Redesigning a minibinder against a bacterial methyltransferase domain protein

The target is a bacterial methyltransferase small domain-containing protein.

Target sequence: MSEPQQYWTNLPDATSRPGEVSLLLPDVDLRLTTDRGVFSADRIDRGTRFLLLDGPPPPGGPVDLMDLGCGYGPIACTLATRNPEARVWAIDVNERARDLCRANAAAAGLDGVRVTTPDEVPDGLSLAGLWSNPPIRIGKKALHDLLDRWLGHLTPTAWLIWWYSATSARTHLPDGWKTRAGRPHAGGPARGSVCWSRQPCGDERQERGT

Starting binder sequence: MEELITLAQRILNRLKLLKKLDGKESTDDNDENAEDTMEKLGEYIPDFFEVFEEEKAKMEAQQ

Backbone model:
Amino acid sequence: MSEPQQYWTNLPDATSRPGEVSLLLPDVDLRLTTDRGVFSADRIDRGTRFLLLDGPPPPGGPVDLMDLGCGYGPIACTLATRNPEARVWAIDVNERARDLCRANAAAAGLDGVRVTTPDEVPDGLSLAGLWSNPPIRIGKKALHDLLDRWLGHLTPTAWLIWWYSATSARTHLPDGWKTRAGRPHAGGPARGSVCWSRQPCGDERQERGT
Amino acid sequence: MEELITLAQRILNRLKLLKKLDGKESTDDNDENAEDTMEKLGEYIPDFFEVFEEEKAKMEAQQ
């Protein structure tokens, strides 16, 4: 135990207990099979709902998209529904999550969802967008390592969409990336953030970290 | 102007979801979804008008 809890840990130590959740959006109405030991098995996570309702839609056309930490597939299935021409790379280190995501995509007739481990992603893959709802407890170093690994796959016009605490997001993002918190207003402080950029400030001409 | 378009889209999506939820049975998940949607609408609608007034003032200053 010297290592903190890791976002990419494959620890399926819970006995299987299948469940079901409803993914309800204006344009999506899917019932998804879940199980113990998979993130948010009891309900659609509020951060995931925020990303899919309040964030930008996927680009259209025959592009590659990624759902990083796909779980049982709510983001991946939504992306494939919204762009039937896309290839959606649904990535998770948890084998049970990958099996559920495959089953859920198949049950919904979503042929464009490709479920893999992180290591199975081709080195030359060019992404038009990346979605992720990482667990907030992964810490600053793990967050930076995730960003360093995957940002190089994004095209200059790609979207990076993920949910992160507004308080934590400002202190953990690389320089030149923009964060968005809700506007302050008399009703209360902003809740959660979606970090996205088509062209980060000062980084428009760089496609990789070289 | 881009911020107004974003807020308008968010408001529209939340209203569409609320209408869809009106036809659904009361469950913990559906009720939580409806509550979250009402909370977001209460945040986005005032924000939209605030940004609109800012854009209007900018256009008048350019005259």

Every verdict on binding comes from a predicted interface, so structures and outcomes alike are computed, not measured.

The first design combines Arg14→Leu in the binder's first helix with Lys40→Gln and Glu50→Lys in its second, and predicted binding is reduced. Originally, Arg14 forms a salt bridge with target Asp54, Lys40 rests against target Phe50, and Glu50 pairs with target Arg183. Lysine could repel that arginine, but the variant cannot be placed reliably, so this is conjecture. The starting binder remains the current lead.

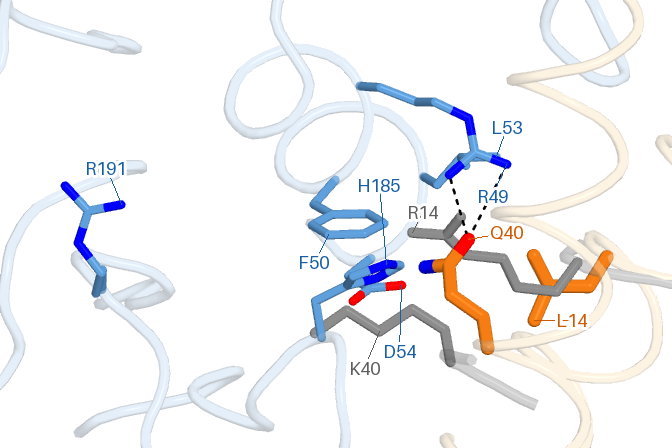
Lys40→Gln and Arg14→Leu near target Phe50, Leu53 and Asp54, with old side chains gray, new ones orange and target residues blue. In every panel, a dashed line is a polar contact in that particular model; a bond that most other predictions lack is treated as absent in the text.

With Glu3→Trp, Leu21→Arg and Glu43→Asp, the next design ranks far lower. In the current lead, first-helix Glu3 pairs with target Arg183 and Leu21 meets target Leu24, while second-helix Glu43 lies against target His185. Removing a salt bridge and putting charge beside a leucine may both be costly, though no dependable model of the complex emerges.

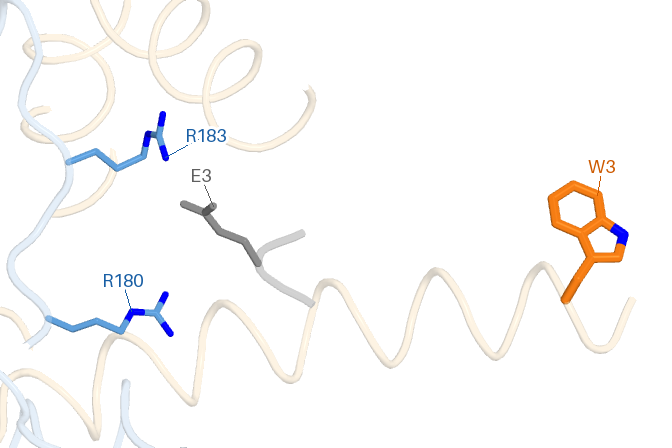
Glu3→Trp, overlaid on the earlier design's pose, with target Arg180 and Arg183.

Together, Asn13→Ile, Lys20→Thr and Asn33→Lys are predicted to be severely damaging. Asn13 and Lys20, on the first helix, originally hydrogen-bond to the target backbone, and second-helix Asn33 to target Arg49. Isoleucine's side chain cannot hydrogen-bond, threonine may be too short, and lysine could repel the arginine. With the variant's placement uncertain, none can be singled out.

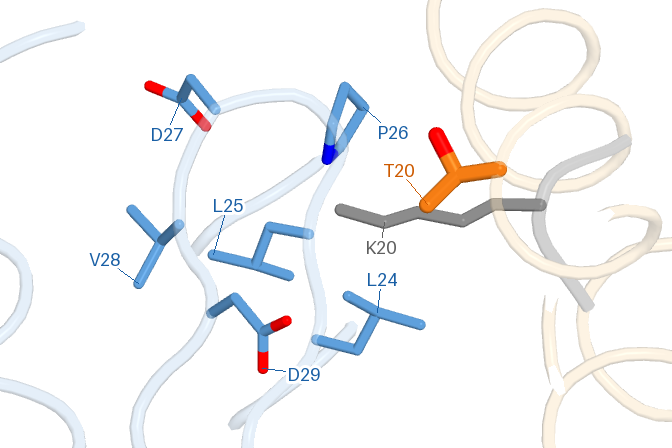
Lys20→Thr beside the target stretch from Leu24 to Asp29.

Arg14→Ala, Lys40→Glu and Asp47→Glu give a design that ranks lower, again without a trustworthy arrangement. Alanine cannot keep the salt bridge to target Asp54, while the two second-helix substitutions alter side chains that lie against target Phe50 and Arg183. Their separate effects are unknown.

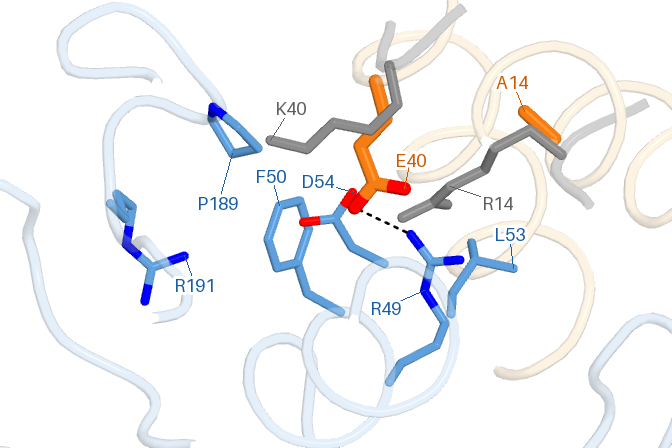
Lys40→Glu and Arg14→Ala with target Phe50, Leu53 and Asp54.

Predicted binding is improved by Gln9→Arg and Asn33→Trp. On the first helix, Gln9 has no lasting partner, whereas Arg9 reaches target Pro57. Trp33 stays against target Arg49 without asparagine's hydrogen bond, and binder Asn13 loses its bond to the backbone of target Leu53. An aromatic ring suits arginine's flat, charged group and may outweigh these losses, although either substitution could be responsible. This design becomes the current lead.

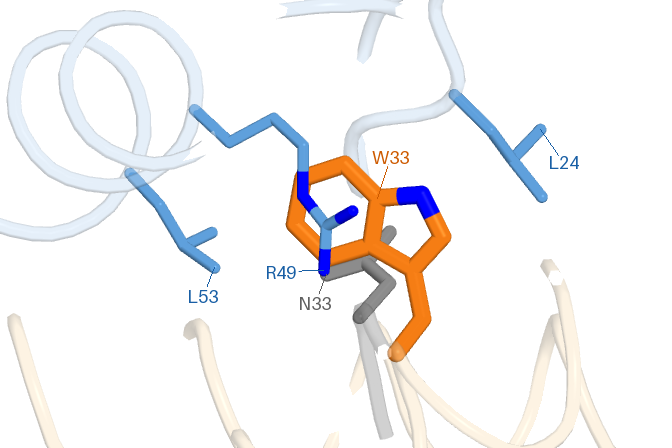
Asn33→Trp among target Leu24, Arg49 and Leu53.

Asp36→Glu, in the second helix, is predicted to be neutral. Aspartate pairs with target Arg46 and touches target Phe50; the longer glutamate pairs with target Arg49 instead. One salt bridge seems to stand in for the other on this basic patch, and the current lead keeps Asp36.

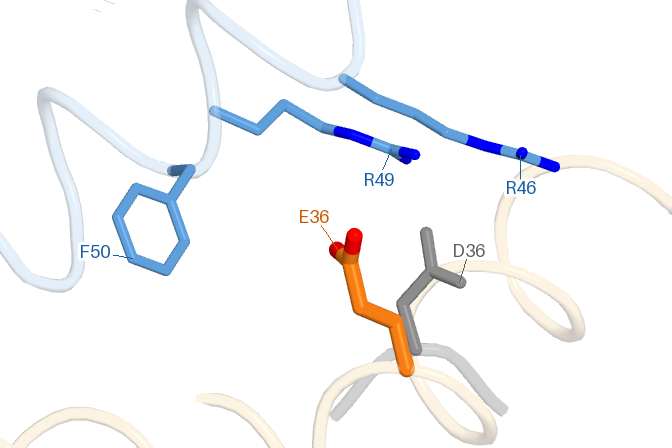
Asp36→Glu with target Arg46, Arg49 and Phe50.

A design carrying Arg14→Val, Asp29→Lys and Glu39→Gln ranks lower. Arg14 lies against target Phe50 and Leu53 and pairs with target Asp54, whereas valine only grazes that leucine. On the second helix, Lys29 gains a hydrogen bond to the backbone of target Asp42, but the faint contacts of Asp29 and Glu39 with target Arg43 and Arg46 disappear. Removing acids near these arginines may matter as much as the change at position 14.

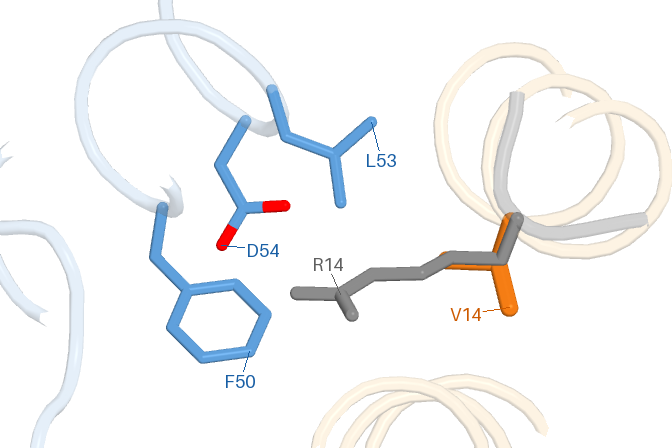
Arg14→Val beside target Phe50, Leu53 and Asp54.

Glu3→Asp with Glu32→Leu leaves predicted binding essentially unchanged. The shorter Asp3 no longer reaches target Arg183, and second-helix Leu32 merely brushes target Arg43, glutamate's former partner. Binder Val51 and Glu54 also lose target Arg183, while Trp33 gains contact with target Leu53. These salt bridges appear dispensable, or the new packing offsets them. Neither substitution is kept.

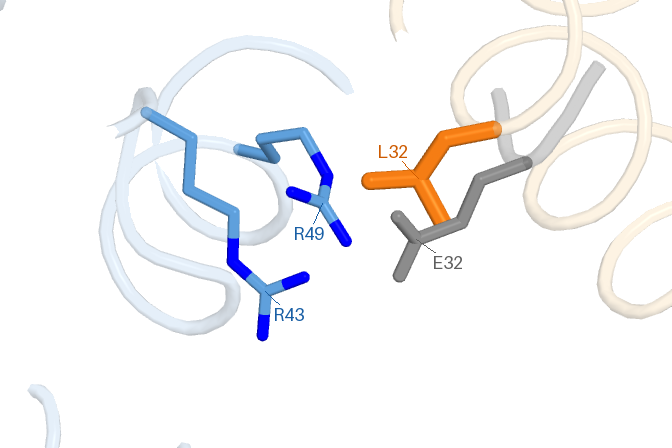
Glu32→Leu with target Arg43 and Arg49.

On its own, Lys20→Glu is predicted to be deleterious. Lysine lies along target Leu24 and hydrogen-bonds to the backbone of target Leu25, Pro26 and Val28. Glutamate holds none of these, and the nearby salt bridge from binder Lys24 to target Asp29 also goes. The likely reason is that backbone carbonyls need a hydrogen-bond donor, which a carboxylate cannot supply.

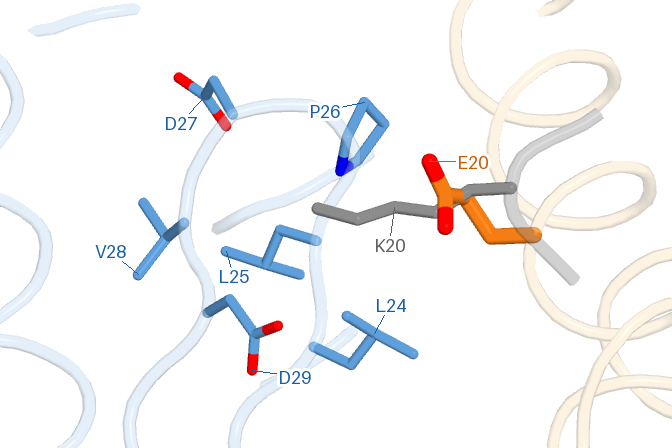
Lys20→Glu with target Leu24, Leu25, Pro26 and Val28.

Thr37→Val, in the second helix, is predicted to be advantageous. Threonine has no stable target contact, and valine only skims target Leu53. Nearby, however, Trp33 gains contact with target Phe50 and a hydrogen bond to the backbone of target Leu24, although some first-helix packing is lost. Replacing a hydroxyl with a methyl may help seat the tryptophan. Val37 joins the current lead.

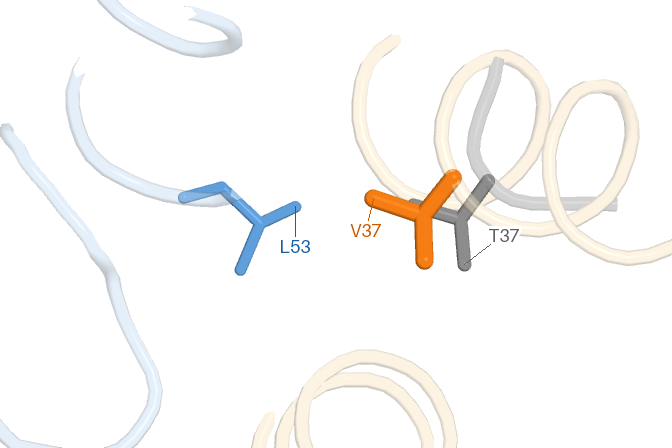
Thr37→Val beside target Leu53.

Predicted binding is greatly reduced by Tyr44→Arg and Val51→Glu, both in the second helix. Tyr44 packs against and hydrogen-bonds to target Asp54, and Val51 touches target Arg183. The new charges look complementary on paper, yet no convincing complex results, suggesting that fit matters more here than charge matching.

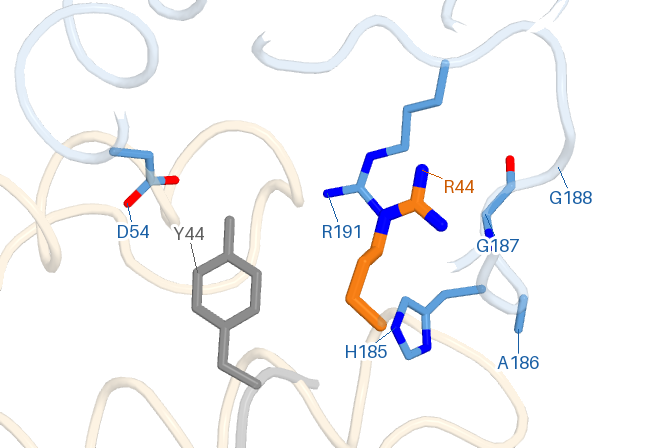
Tyr44→Arg, overlaid on the earlier design's pose, with target Asp54, His185 and Arg191.

The design with Glu43→Lys ranks lower. Both side chains rest on target His185, but binder Asp47 loses its hydrogen bond to that histidine, and Tyr44 its packing against target Asp54. The charge reversal seems to act by unsettling its neighbours.

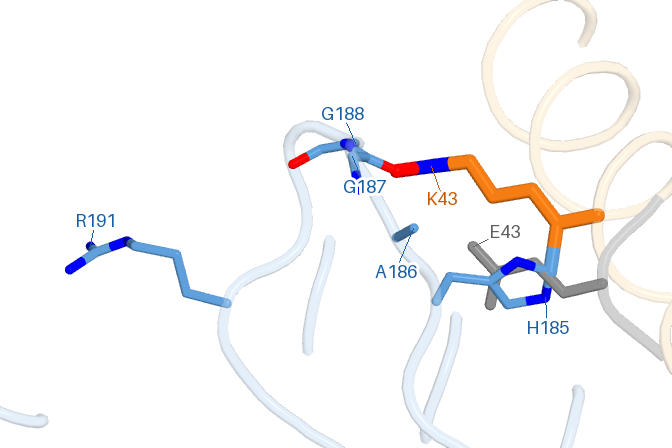
Glu43→Lys with target His185 and Arg191.

Arg14→Ala, Leu17→Met and Ala34→Arg are together predicted to be beneficial. Ala14 gives up all of arginine's contacts, which are evidently not essential. First-helix Met17 retains target Leu25 and Pro26 while trading target Leu53 for Leu24, and binder Lys16 and Lys20 settle against that proline. Position 34, in the second helix, has no persistent partner before or after. The contacts do not reveal which substitution helps, and all three enter the current lead.

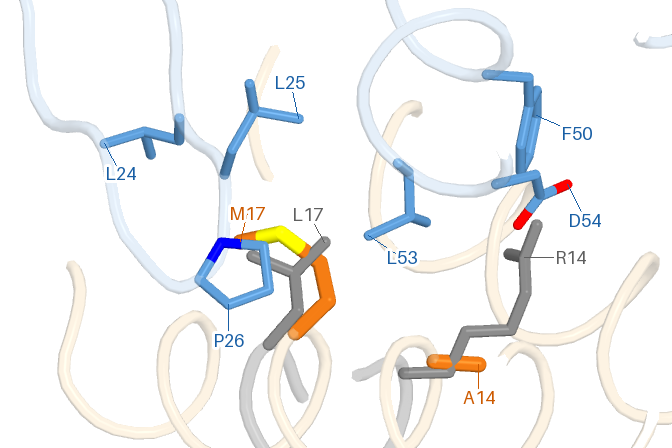
Leu17→Met and Arg14→Ala with target Leu24, Pro26, Leu53 and Asp54.

With Lys24→Ile and Trp33→Asp, the design ranks far lower. In the loop between the helices, Ile24 forfeits the salt bridge to target Asp29. Asp33 pairs with target Arg43 and Arg49, but loses tryptophan's backbone hydrogen bond and its packing against target Phe50 and Leu53. New salt bridges apparently cannot repay these losses, though the blame may be shared between the substitutions.

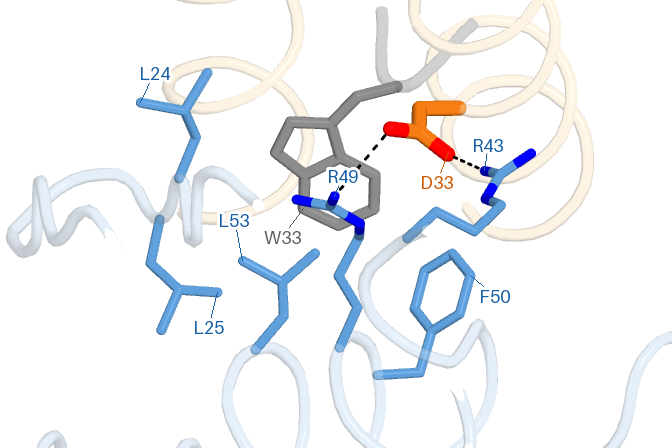
Trp33→Asp among target Arg43, Arg49, Phe50 and Leu53.

Arg10→Val and Glu50→Tyr are predicted to be tolerated, with no clear gain. First-helix Val10 still touches target Asp54 without arginine's backbone hydrogen bond, and Tyr50 lies against target Arg183 in place of a salt bridge. Packing may suffice at both sites. The current lead stands.

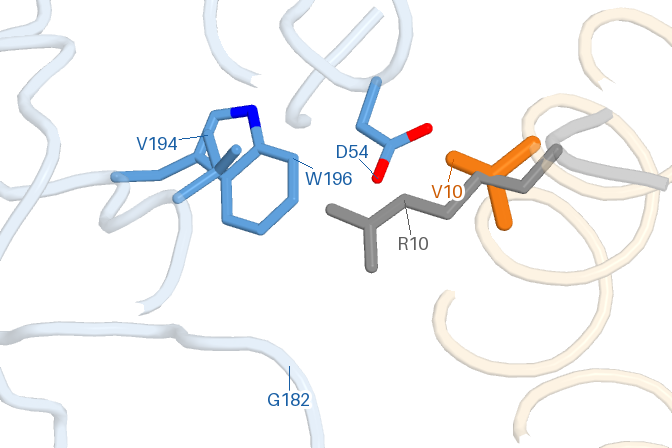
Arg10→Val with target Asp54, Val194 and Trp196.

After the reversion Met17→Leu, predicted binding is about the same. Leucine covers target Leu24, Leu25 and Pro26 and adds target Leu53, while binder Lys20 loses its packing against the proline. The earlier gain therefore probably owes more to Arg14→Ala, Ala34→Arg or both than to methionine. Met17 is retained.

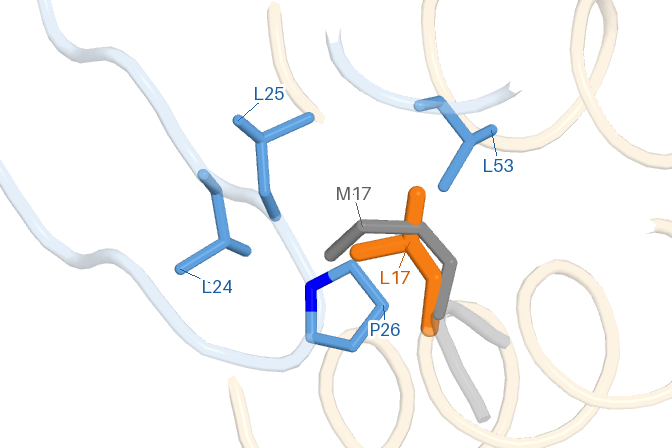
Met17→Leu with target Leu24, Leu25, Pro26 and Leu53.

The best design overall carries Gln9→Arg, Arg14→Ala, Leu17→Met, Asn33→Trp, Ala34→Arg and Thr37→Val. It ranks far higher than the starting binder, and its interface is predicted with confidence.

Final binder sequence: MEELITLARRILNALKMLKKLDGKESTDDNDEWREDVMEKLGEYIPDFFEVFEEEKAKMEAQQ

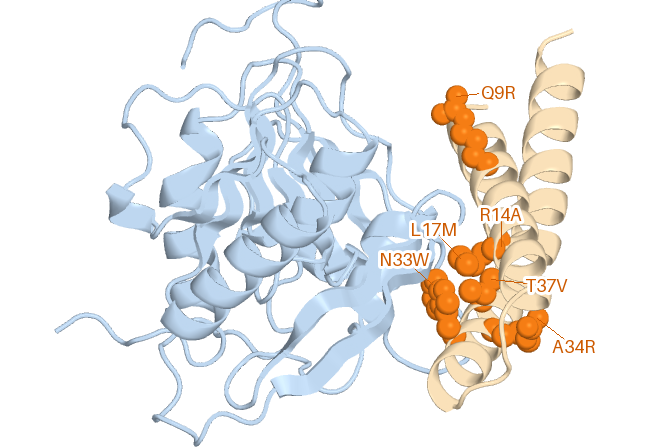
The whole final complex, with the target pale blue, the binder pale orange and side chains that differ from the start as orange spheres.

For this target, the predictions favor a binder that covers the nonpolar surface formed by target Leu24, Leu25, Pro26, Phe50 and Leu53. That means tryptophan at binder position 33, valine beside it at 37, and methionine or leucine at 17. Around these, they favor Lys20 donating hydrogen bonds to the target backbone, Lys24 facing target Asp29, Tyr44 against target Asp54, and Glu43 and Asp47 beside target His185. Either acid serves at binder position 36, position 14 can be small, and positions 3, 10, 32 and 50 accept some change.

The predictions argue most directly against reversing the charge at binder positions 20 and 43. Designs that put charged residues in place of Trp33 or Tyr44 rank far lower too, although each carries a second substitution, so a possible salt bridge looks like a poor reason to give up a well-packed aromatic ring.